# Editing a nanobody against a DUF3795 domain

The starting design was a 112-residue nanobody (VHH) set against a largely helical surface of a DUF3795 domain-containing protein from unclassified Candidatus Cloacimonadota. Nothing was measured experimentally: all structures and binding effects here are computational predictions.

Target sequence: MAKLLSACGLDCPTCECYLATISNDPEQKADIAKRWSTNYHAEIKAEDINCEGCMSTGKRFSWTEQCPIRACVVAKGYENCSQCADFPCPTNQFLYDAVPAAKLNIEELRK

Starting binder: EVQLVESGGGLVQAGGSLRLSCVASGINDDVFTPAWYRQPPGNERDWVATILMGSIVNADSVKGRFTVSRDNAKNTLYLQMNSLEPEDTATYYCWDAVGGIWGQGTLVTVSS

Computed backbone of the complex, before any changes:
């Protein structure tokens, strides 16, 4: 499966929200909404489960609007962190601690 | 202004449990995922756990023992620590990616 990288290097096809959006499967969206609501003690509805990638021009899950990594990448006019001379940086460290694969994806692009 | 205040640290015997809290102020409840870190005495700060895109991710060293949860109504992040070991002794910090800030930390000491 071809990679579609987010601003930070996450591979969007590995994200369940992305996959549910592409399949347009209401049962999958309802399941995601229930589990994410439980984990965040929040009210996330099935209709909120839409994301075509944080750097896409299509639908994006609402949390992408608050992501400081995406905000930085957009502000600099980059496609992702691979184009930044200061990579890696304190702004993206928390993500790479949790998801090392995202960092590897960015490092591969920097070669 | 964004502020993070950790609490719940203390002295506990090995095998015991503690629940840490991180209360955030000045942050919208649409919060991008915060994280827990810890700094053992004389060592660098280590990542502990994060809630990321509806999933809970833990460092291998604490997997199965620590659980992160969140209460958006109270703007509070929790770290439930079970089966504590002396090597868990550290100052625990919460981190907020939106504000780019750390709390002041809360000390956890695990005695043998």
């Amino acid at each position: 499966m071809a990679k579609l990288l987010s601003a930070c290097g996450l591979d969007c096809p590995t994200c369940e929200c992305y996959l549910a959006t592409i399949s347009n499967d209401p049962e999958q969206k309802a399941d995601i909404a229930k589990r994410w609501s439980t984990n965040y003690h929040a009210e996330i509805k099935a209709e909120d489960i839409n994301c075509e990638g944080c750097m896409s021009t299509g639908k994006r899950f609402s949390w992408t609007e608050q992501c400081p990594i995406r905000a930085c990448v957009v502000a600099k006019g980059y496609e992702n962190c691979s184009q930044c001379a200061d990579f890696p940086c304190p702004t993206n460290q928390f993500l790479y601690d949790a998801v090392p694969a995202a960092k590897l994806n960015i490092e591969e692009l920097r070669k | 202004e964004v502020q993070l205040v950790e609490s719940g640290g203390g002295l506990v015997q090995a095998g015991g449990s503690l629940r840490l809290s991180c209360v955030a102020s000045g942050i919208n409840d649409d919060v991008f995922t915060p994280a827990w870190y810890r700094q053992p005495p004389g060592n660098e700060r280590d990542w502990v756990a994060t809630i990321l895109m509806g999933s809970i991710v833990n460092a291998d060293s604490v997997k199965g023992r620590f659980t992160v949860s969140r209460d958006n109504a109270k703007n509070t992040l929790y770290l439930q620590m079970n089966s504590l070991e002396p090597e868990d002794t550290a100052t625990y910090y919460c981190w907020d990616a939106v504000g780019g800030i750390w709390g002041q930390g809360t000390l956890v000491t695990v005695s043998s």

Numbering runs sequentially along each chain, not by an antibody scheme. The binder's CDR1 reached the target's Gln66, Cys67 and Pro68, while CDR3 rested on target Phe94. CDR2 spanned the target's Trp36, Asn39, Tyr40, Leu95 and Ala98. The framework also took part, with binder Tyr37 and Trp47 against target Asp97, and binder Arg70 against target Tyr40 and His41.

Each step edited the incumbent, the best design so far, and was compared with it.

## Step 1: M53W

Binder Met53, in CDR2, packed against target Trp36. With M53W in the binder, predicted affinity fell, and the starting design stayed. The tryptophan lay against target Trp63 instead. Its broad, rigid ring may have fitted among the target's aromatics less easily than a flexible methionine.

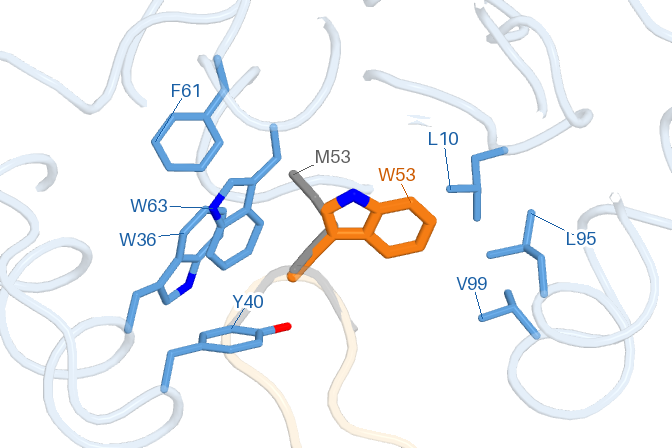
M53W near target Trp36, Tyr40 and Trp63, with the old side chain gray, the new one orange and target residues blue. Only one of the repeated predictions is pictured each time, with dashes for its possible hydrogen bonds; the text goes by what most predictions agree on, which may be fewer bonds.

## Step 2: I51T

Binder Ile51, also in CDR2, rested on target Tyr40. Predicted affinity worsened sharply with I51T, and the edit was dropped. The variant had no reliable placement on the target. Threonine keeps isoleucine's branching but is smaller and polar, so the position probably needed a hydrophobic side chain against the tyrosine ring.

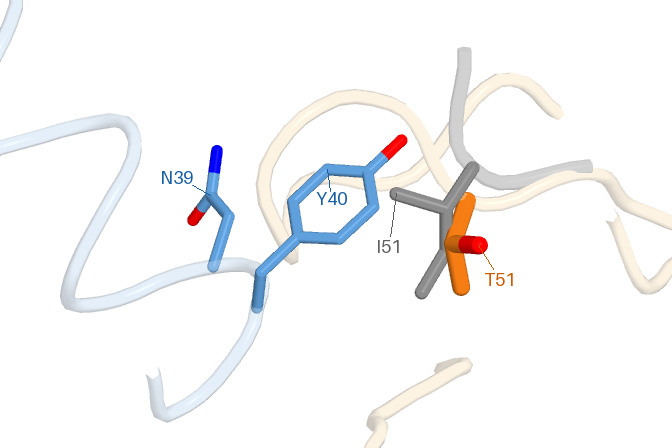
I51T near target Asn39 and Tyr40, with the variant laid onto the earlier design's pose.

## Step 3: P34G

Binder Pro34, in CDR1, made no lasting contact with the target. Modelling P34G suggested much better binding, and this variant became the incumbent.

Glycine did not engage the target either, but other binder residues gained contacts. The backbones of Phe32 and Gly54 formed hydrogen bonds to target Tyr40, and Phe32 settled against target Trp63. Proline restricts backbone angles, so replacing it probably freed CDR1 to seat more closely.

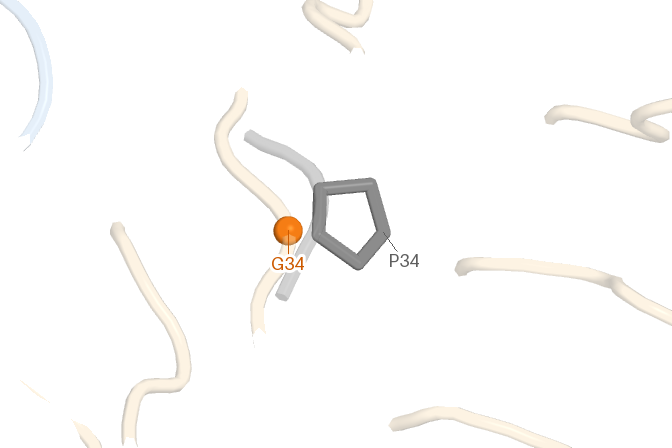
P34G, with no target residue close enough to be drawn.

## Step 4: T50W and W95E

Binder Thr50 in CDR2 touched target Ala98, and Trp95 in CDR3 lay against target Phe94. Against the incumbent, the T50W and W95E variant ranked far lower for predicted binding and was discarded. No dependable pose emerged. Tryptophan may have crowded position 50, or glutamate may have put a charge where aromatic packing was needed; the two effects could not be separated.

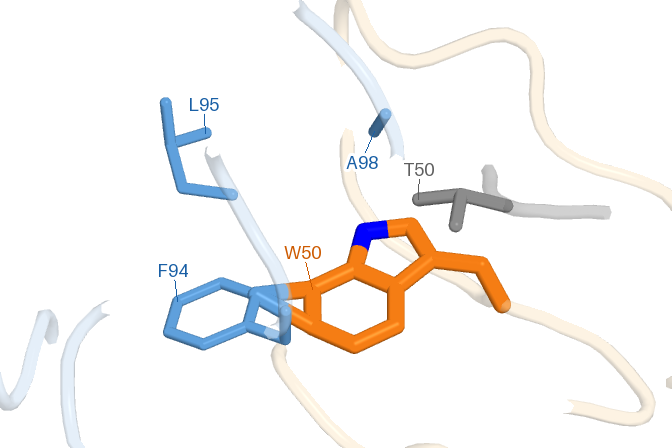
T50W near target Phe94, Leu95 and Ala98.

## Step 5: D30G and F32H

In CDR1, binder Asp30 only grazed target Trp63 and Gln66. Phe32 packed against Trp63 and bonded through its backbone to target Tyr40. When D30G and F32H went in, predicted affinity fell, and the incumbent stood.

His32 kept its predecessor's contacts and added hydrogen bonds to target Trp63 and Gln66, while Gly30 brushed Gln66. The contacts did not explain the loss, though a further glycine might have left the loop too flexible.

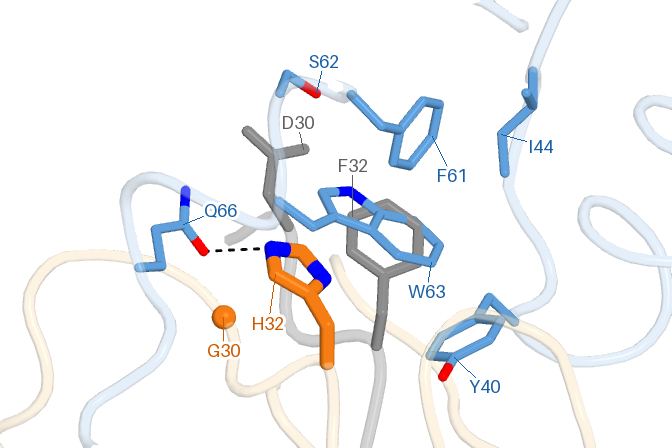
F32H and D30G near target Tyr40, Trp63 and Gln66.

## Step 6: F32H, L52H and S55L

Binder Phe32 still met target Tyr40 and Trp63. In CDR2, Leu52 touched target Leu95, and Ser55 had no consistent partner. Predicted affinity improved with F32H, L52H and S55L, and all three were carried forward.

His32 packed against target Tyr40 and Trp63 and hydrogen-bonded to Trp63 and Gln66. His52 reached both Phe94 and Leu95 on the target, while Leu55 only skimmed target Val99. Binder Ala35 and Thr50 also closed onto Phe94, with Thr50 bonding to its backbone, although binder Met53 left target Trp36. Fuller coverage of Phe94 may have helped, but no single edit could be credited.

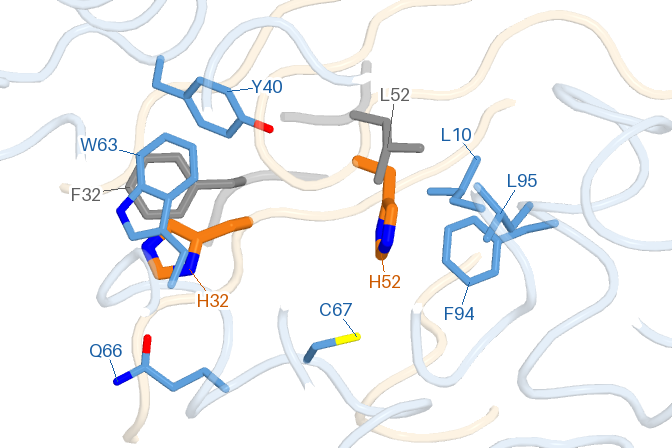
F32H and L52H near target Tyr40, Trp63, Gln66, Phe94 and Leu95.

## Step 7: M53L and V57Y

Binder Met53 now lay against target Trp63 and Cys67, its backbone bonded to target Tyr40. Val57, further along CDR2, touched target Ala98. Modelling M53L with V57Y suggested essentially unchanged binding, so neither was adopted.

Leu53 added contact with target Thr64, and Tyr57 with target Val99. However, binder His52 slipped off target Phe94, and Thr50 lost its hydrogen bond there. Gains and losses may have cancelled.

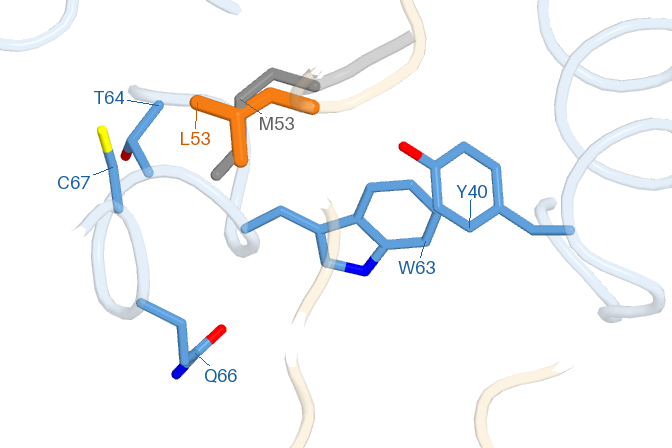
M53L near target Tyr40, Trp63, Thr64 and Cys67.

## Step 8: G54S, V57T and V98A

The backbone of binder Gly54 bonded to target Tyr40, Val57 touched target Ala98, and Val98 in CDR3 rested on target Pro68. The variant with G54S, V57T and V98A ranked far below the incumbent for predicted binding and was set aside.

Ser54 met target Trp36 but lost the Tyr40 bond. Thr57 kept its partner, the binder's new Ala98 hardly reached Pro68, and binder Ala35 left target Phe94. Serine may have distorted a turn suited to glycine, though the two lost valines could equally have mattered.

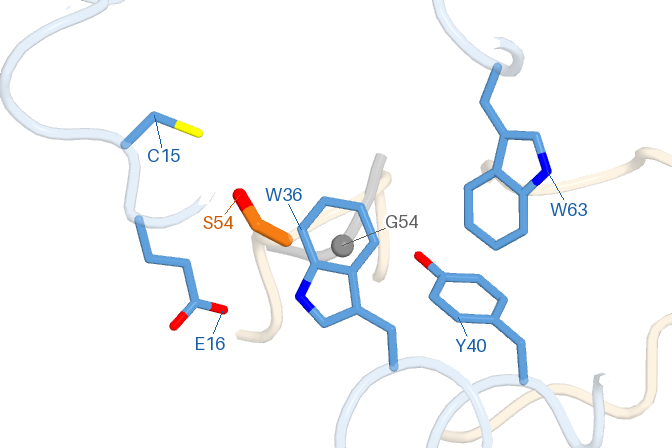
G54S near target Trp36, Tyr40 and Trp63.

## Step 9: V57Y

Binder Val57, against target Ala98, was now edited alone. With V57Y in place, predicted affinity held about level, and valine stayed. Tyrosine again extended to target Val99, and binder Gly54 gained a backbone bond to target Trp36, but Thr50 lost its bond to target Phe94. The position apparently had room for a ring without profiting from one.

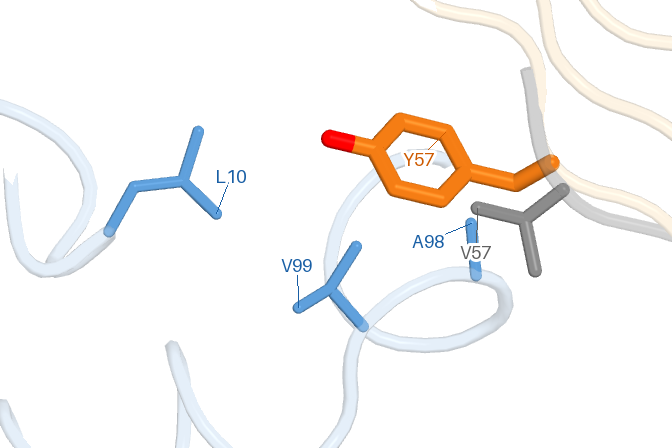
V57Y near target Leu10, Ala98 and Val99.

## Step 10: H32L, V57F and W95F

Binder His32 engaged target Tyr40, Trp63 and Gln66. Val57 touched target Ala98, and Trp95 spanned target Pro90 and Phe94. Predicted affinity worsened greatly with H32L, V57F and W95F, and the incumbent remained.

Leu32 held only Tyr40, Phe57 added target Val99, and Phe95 no longer reached Pro90. Binder Ala35 also came away from Phe94. Since position 57 had tolerated tyrosine, the likelier causes were the loss of histidine's polar contacts and the smaller ring at 95.

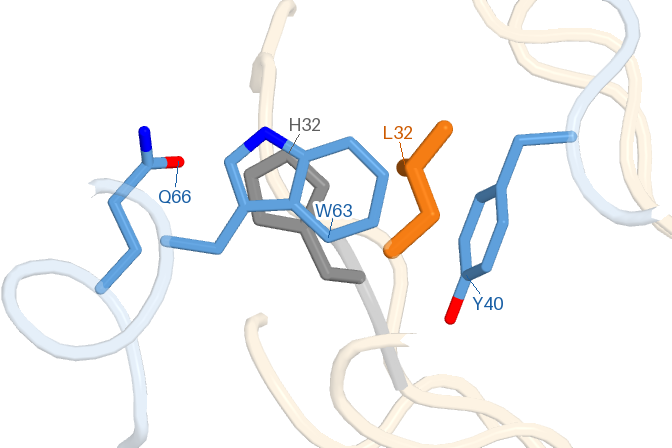
H32L near target Tyr40, Trp63 and Gln66.

## Step 11: M53L

Binder Met53, against target Trp63 and Cys67, was the only residue edited. Modelling M53L suggested about the same binding, and the incumbent was kept. Leucine reproduced that packing and the backbone bond to target Tyr40. The two hydrophobic side chains are similar in size and seemed interchangeable here.

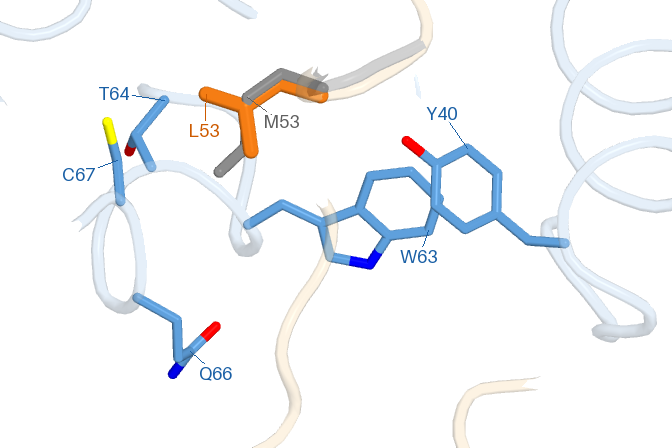
M53L near target Tyr40, Trp63 and Cys67.

## Step 12: I56S

Binder Ile56, in CDR2, packed against target Asn39. Compared with the incumbent, I56S ranked far lower for predicted binding and was dropped. Serine scarcely reached Asn39, and binder Ala35 lost target Phe94. Although asparagine is polar, this position seemed to need bulk, perhaps both to cover it and to brace CDR2.

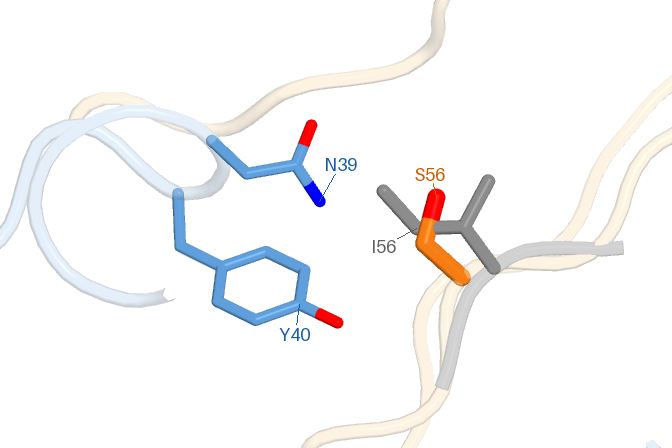
I56S near target Asn39 and Tyr40.

## Step 13: D29S, A35N and L55V

In CDR1, binder Asp29 brushed target Gln66 and Ala35 sat against target Phe94. Leu55 in CDR2 skimmed target Val99. When D29S, A35N and L55V went in, predicted affinity fell steeply, and none was kept. The variant could not be placed with confidence. A larger, polar asparagine against Phe94 was a plausible cause, but it was not tested alone.

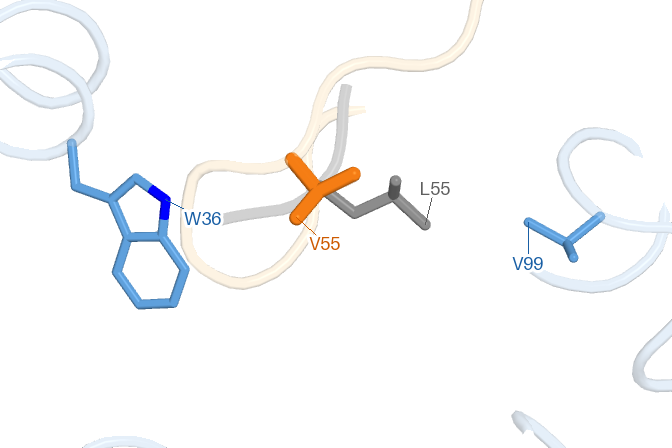
L55V near target Trp36 and Val99, with the variant laid onto the earlier design's pose.

## Step 14: M53L and G100R

Binder Met53 lay against target Trp63 and Cys67, while Gly100 in CDR3 had no regular contact. Predicted affinity improved with M53L and G100R, making this variant the incumbent.

Leu53 kept methionine's contacts and added target Thr64, and Arg100 reached target Pro90. Because M53L alone had been neutral, arginine probably supplied the gain. Its contact was a packing one, suggesting that its length helped it cover the proline ring.

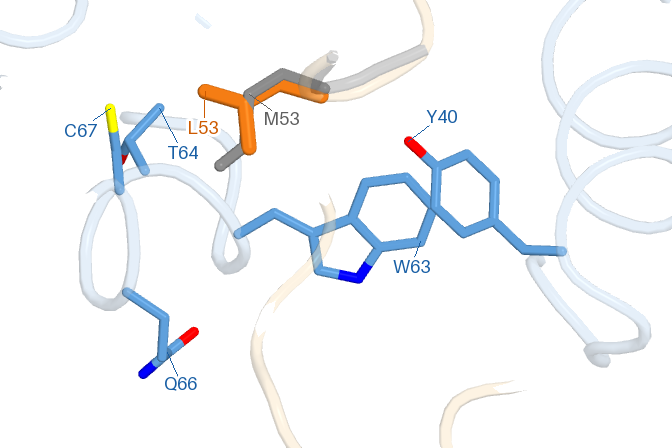
M53L near target Trp63, Thr64 and Cys67.

## Step 15: H32L

In the new incumbent, binder His32 packed against target Tyr40, Trp63 and Gln66, with a backbone bond to Tyr40. Modelling H32L suggested poorer binding, so histidine stayed. Leucine kept all those contacts, which therefore did not explain the drop. A flat, polar ring may better suit this mix of aromatic and amide neighbours.

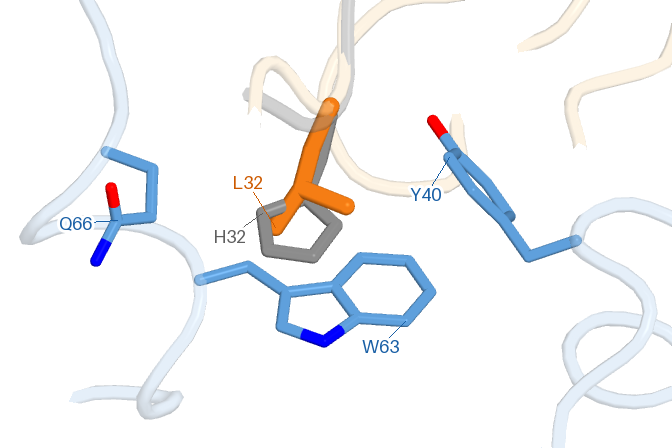
H32L near target Tyr40, Trp63 and Gln66.

## Step 16: A35F, L53I and L55Y

Binder Ala35 sat against target Phe94, Leu53 against target Trp63, Thr64 and Cys67, and Leu55 just within reach of target Val99. The variant with A35F, L53I and L55Y ranked far below the incumbent for predicted binding and was discarded.

The binder shifted on the target. Phe35 met target Thr91 and Phe94, Ile53 moved to target Gln66, and Tyr55 lay against target Tyr40 and Trp63. Binder His32 lost its Tyr40 bond and its Trp63 packing. The added rings may have forced the move, though the edits were not separated.

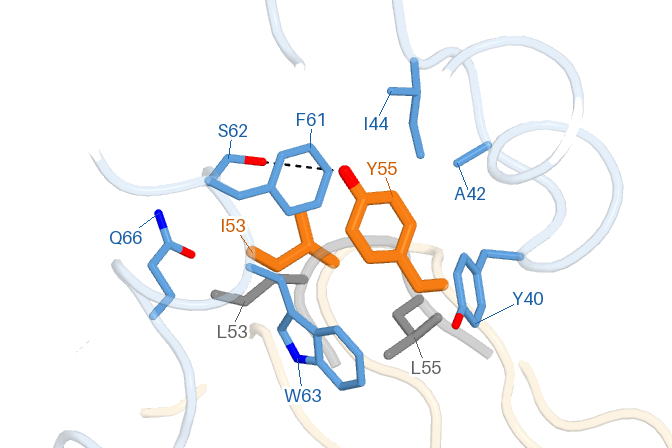
L53I and L55Y near target Tyr40, Trp63 and Gln66, with the old binder laid onto the new pose.

## The resulting design

The best design came from step 14 and carried F32H, P34G, L52H, M53L, S55L and G100R. It ranked far above the start for predicted binding, with a confidently modelled interface.

Final binder: EVQLVESGGGLVQAGGSLRLSCVASGINDDVHTGAWYRQPPGNERDWVATIHLGLIVNADSVKGRFTVSRDNAKNTLYLQMNSLEPEDTATYYCWDAVGRIWGQGTLVTVSS

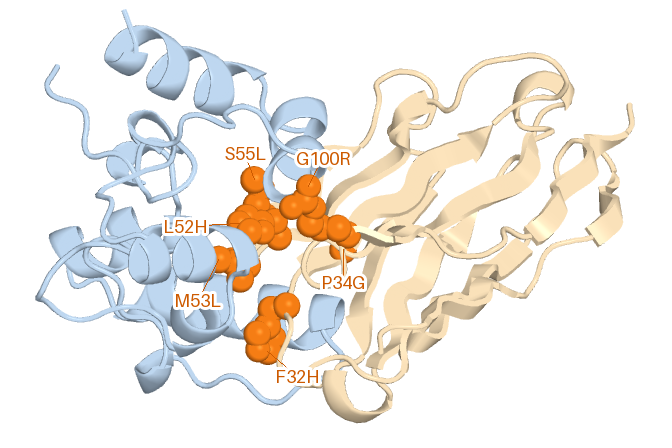
The whole final complex, with the target pale blue, the binder pale orange and side chains that differ from the start as orange spheres.

## What this target wants from a binder

The predictions favored covering two aromatic patches. At the target's Tyr40 and Trp63 and the adjoining Asn39, they favored histidine over leucine at binder position 32, isoleucine at 51 and 56, and methionine or leucine at 53. The backbones of binder residues 32, 53 and 54 bonded to Tyr40, and glycine in place of Pro34 appeared to help that arrangement form.

Around target Phe94, the favored design combined small Ala35 and Thr50 with the rings of His52 and Trp95, while the long Arg100 reached target Pro90. Support for the first four came from grouped edits, so it is less certain. Framework Tyr37 and Trp47, never edited, covered target Asp97, and binder position 57 accepted valine or tyrosine.

The predictions argued against small polar residues at binder positions 51 and 56, tryptophan at 53 and proline at 34. More tentatively, they disfavored enlarging 35 or 50 and replacing Gly54 or Trp95. Extra contacts alone were a poor guide, since several variants gained them without any rise in predicted affinity.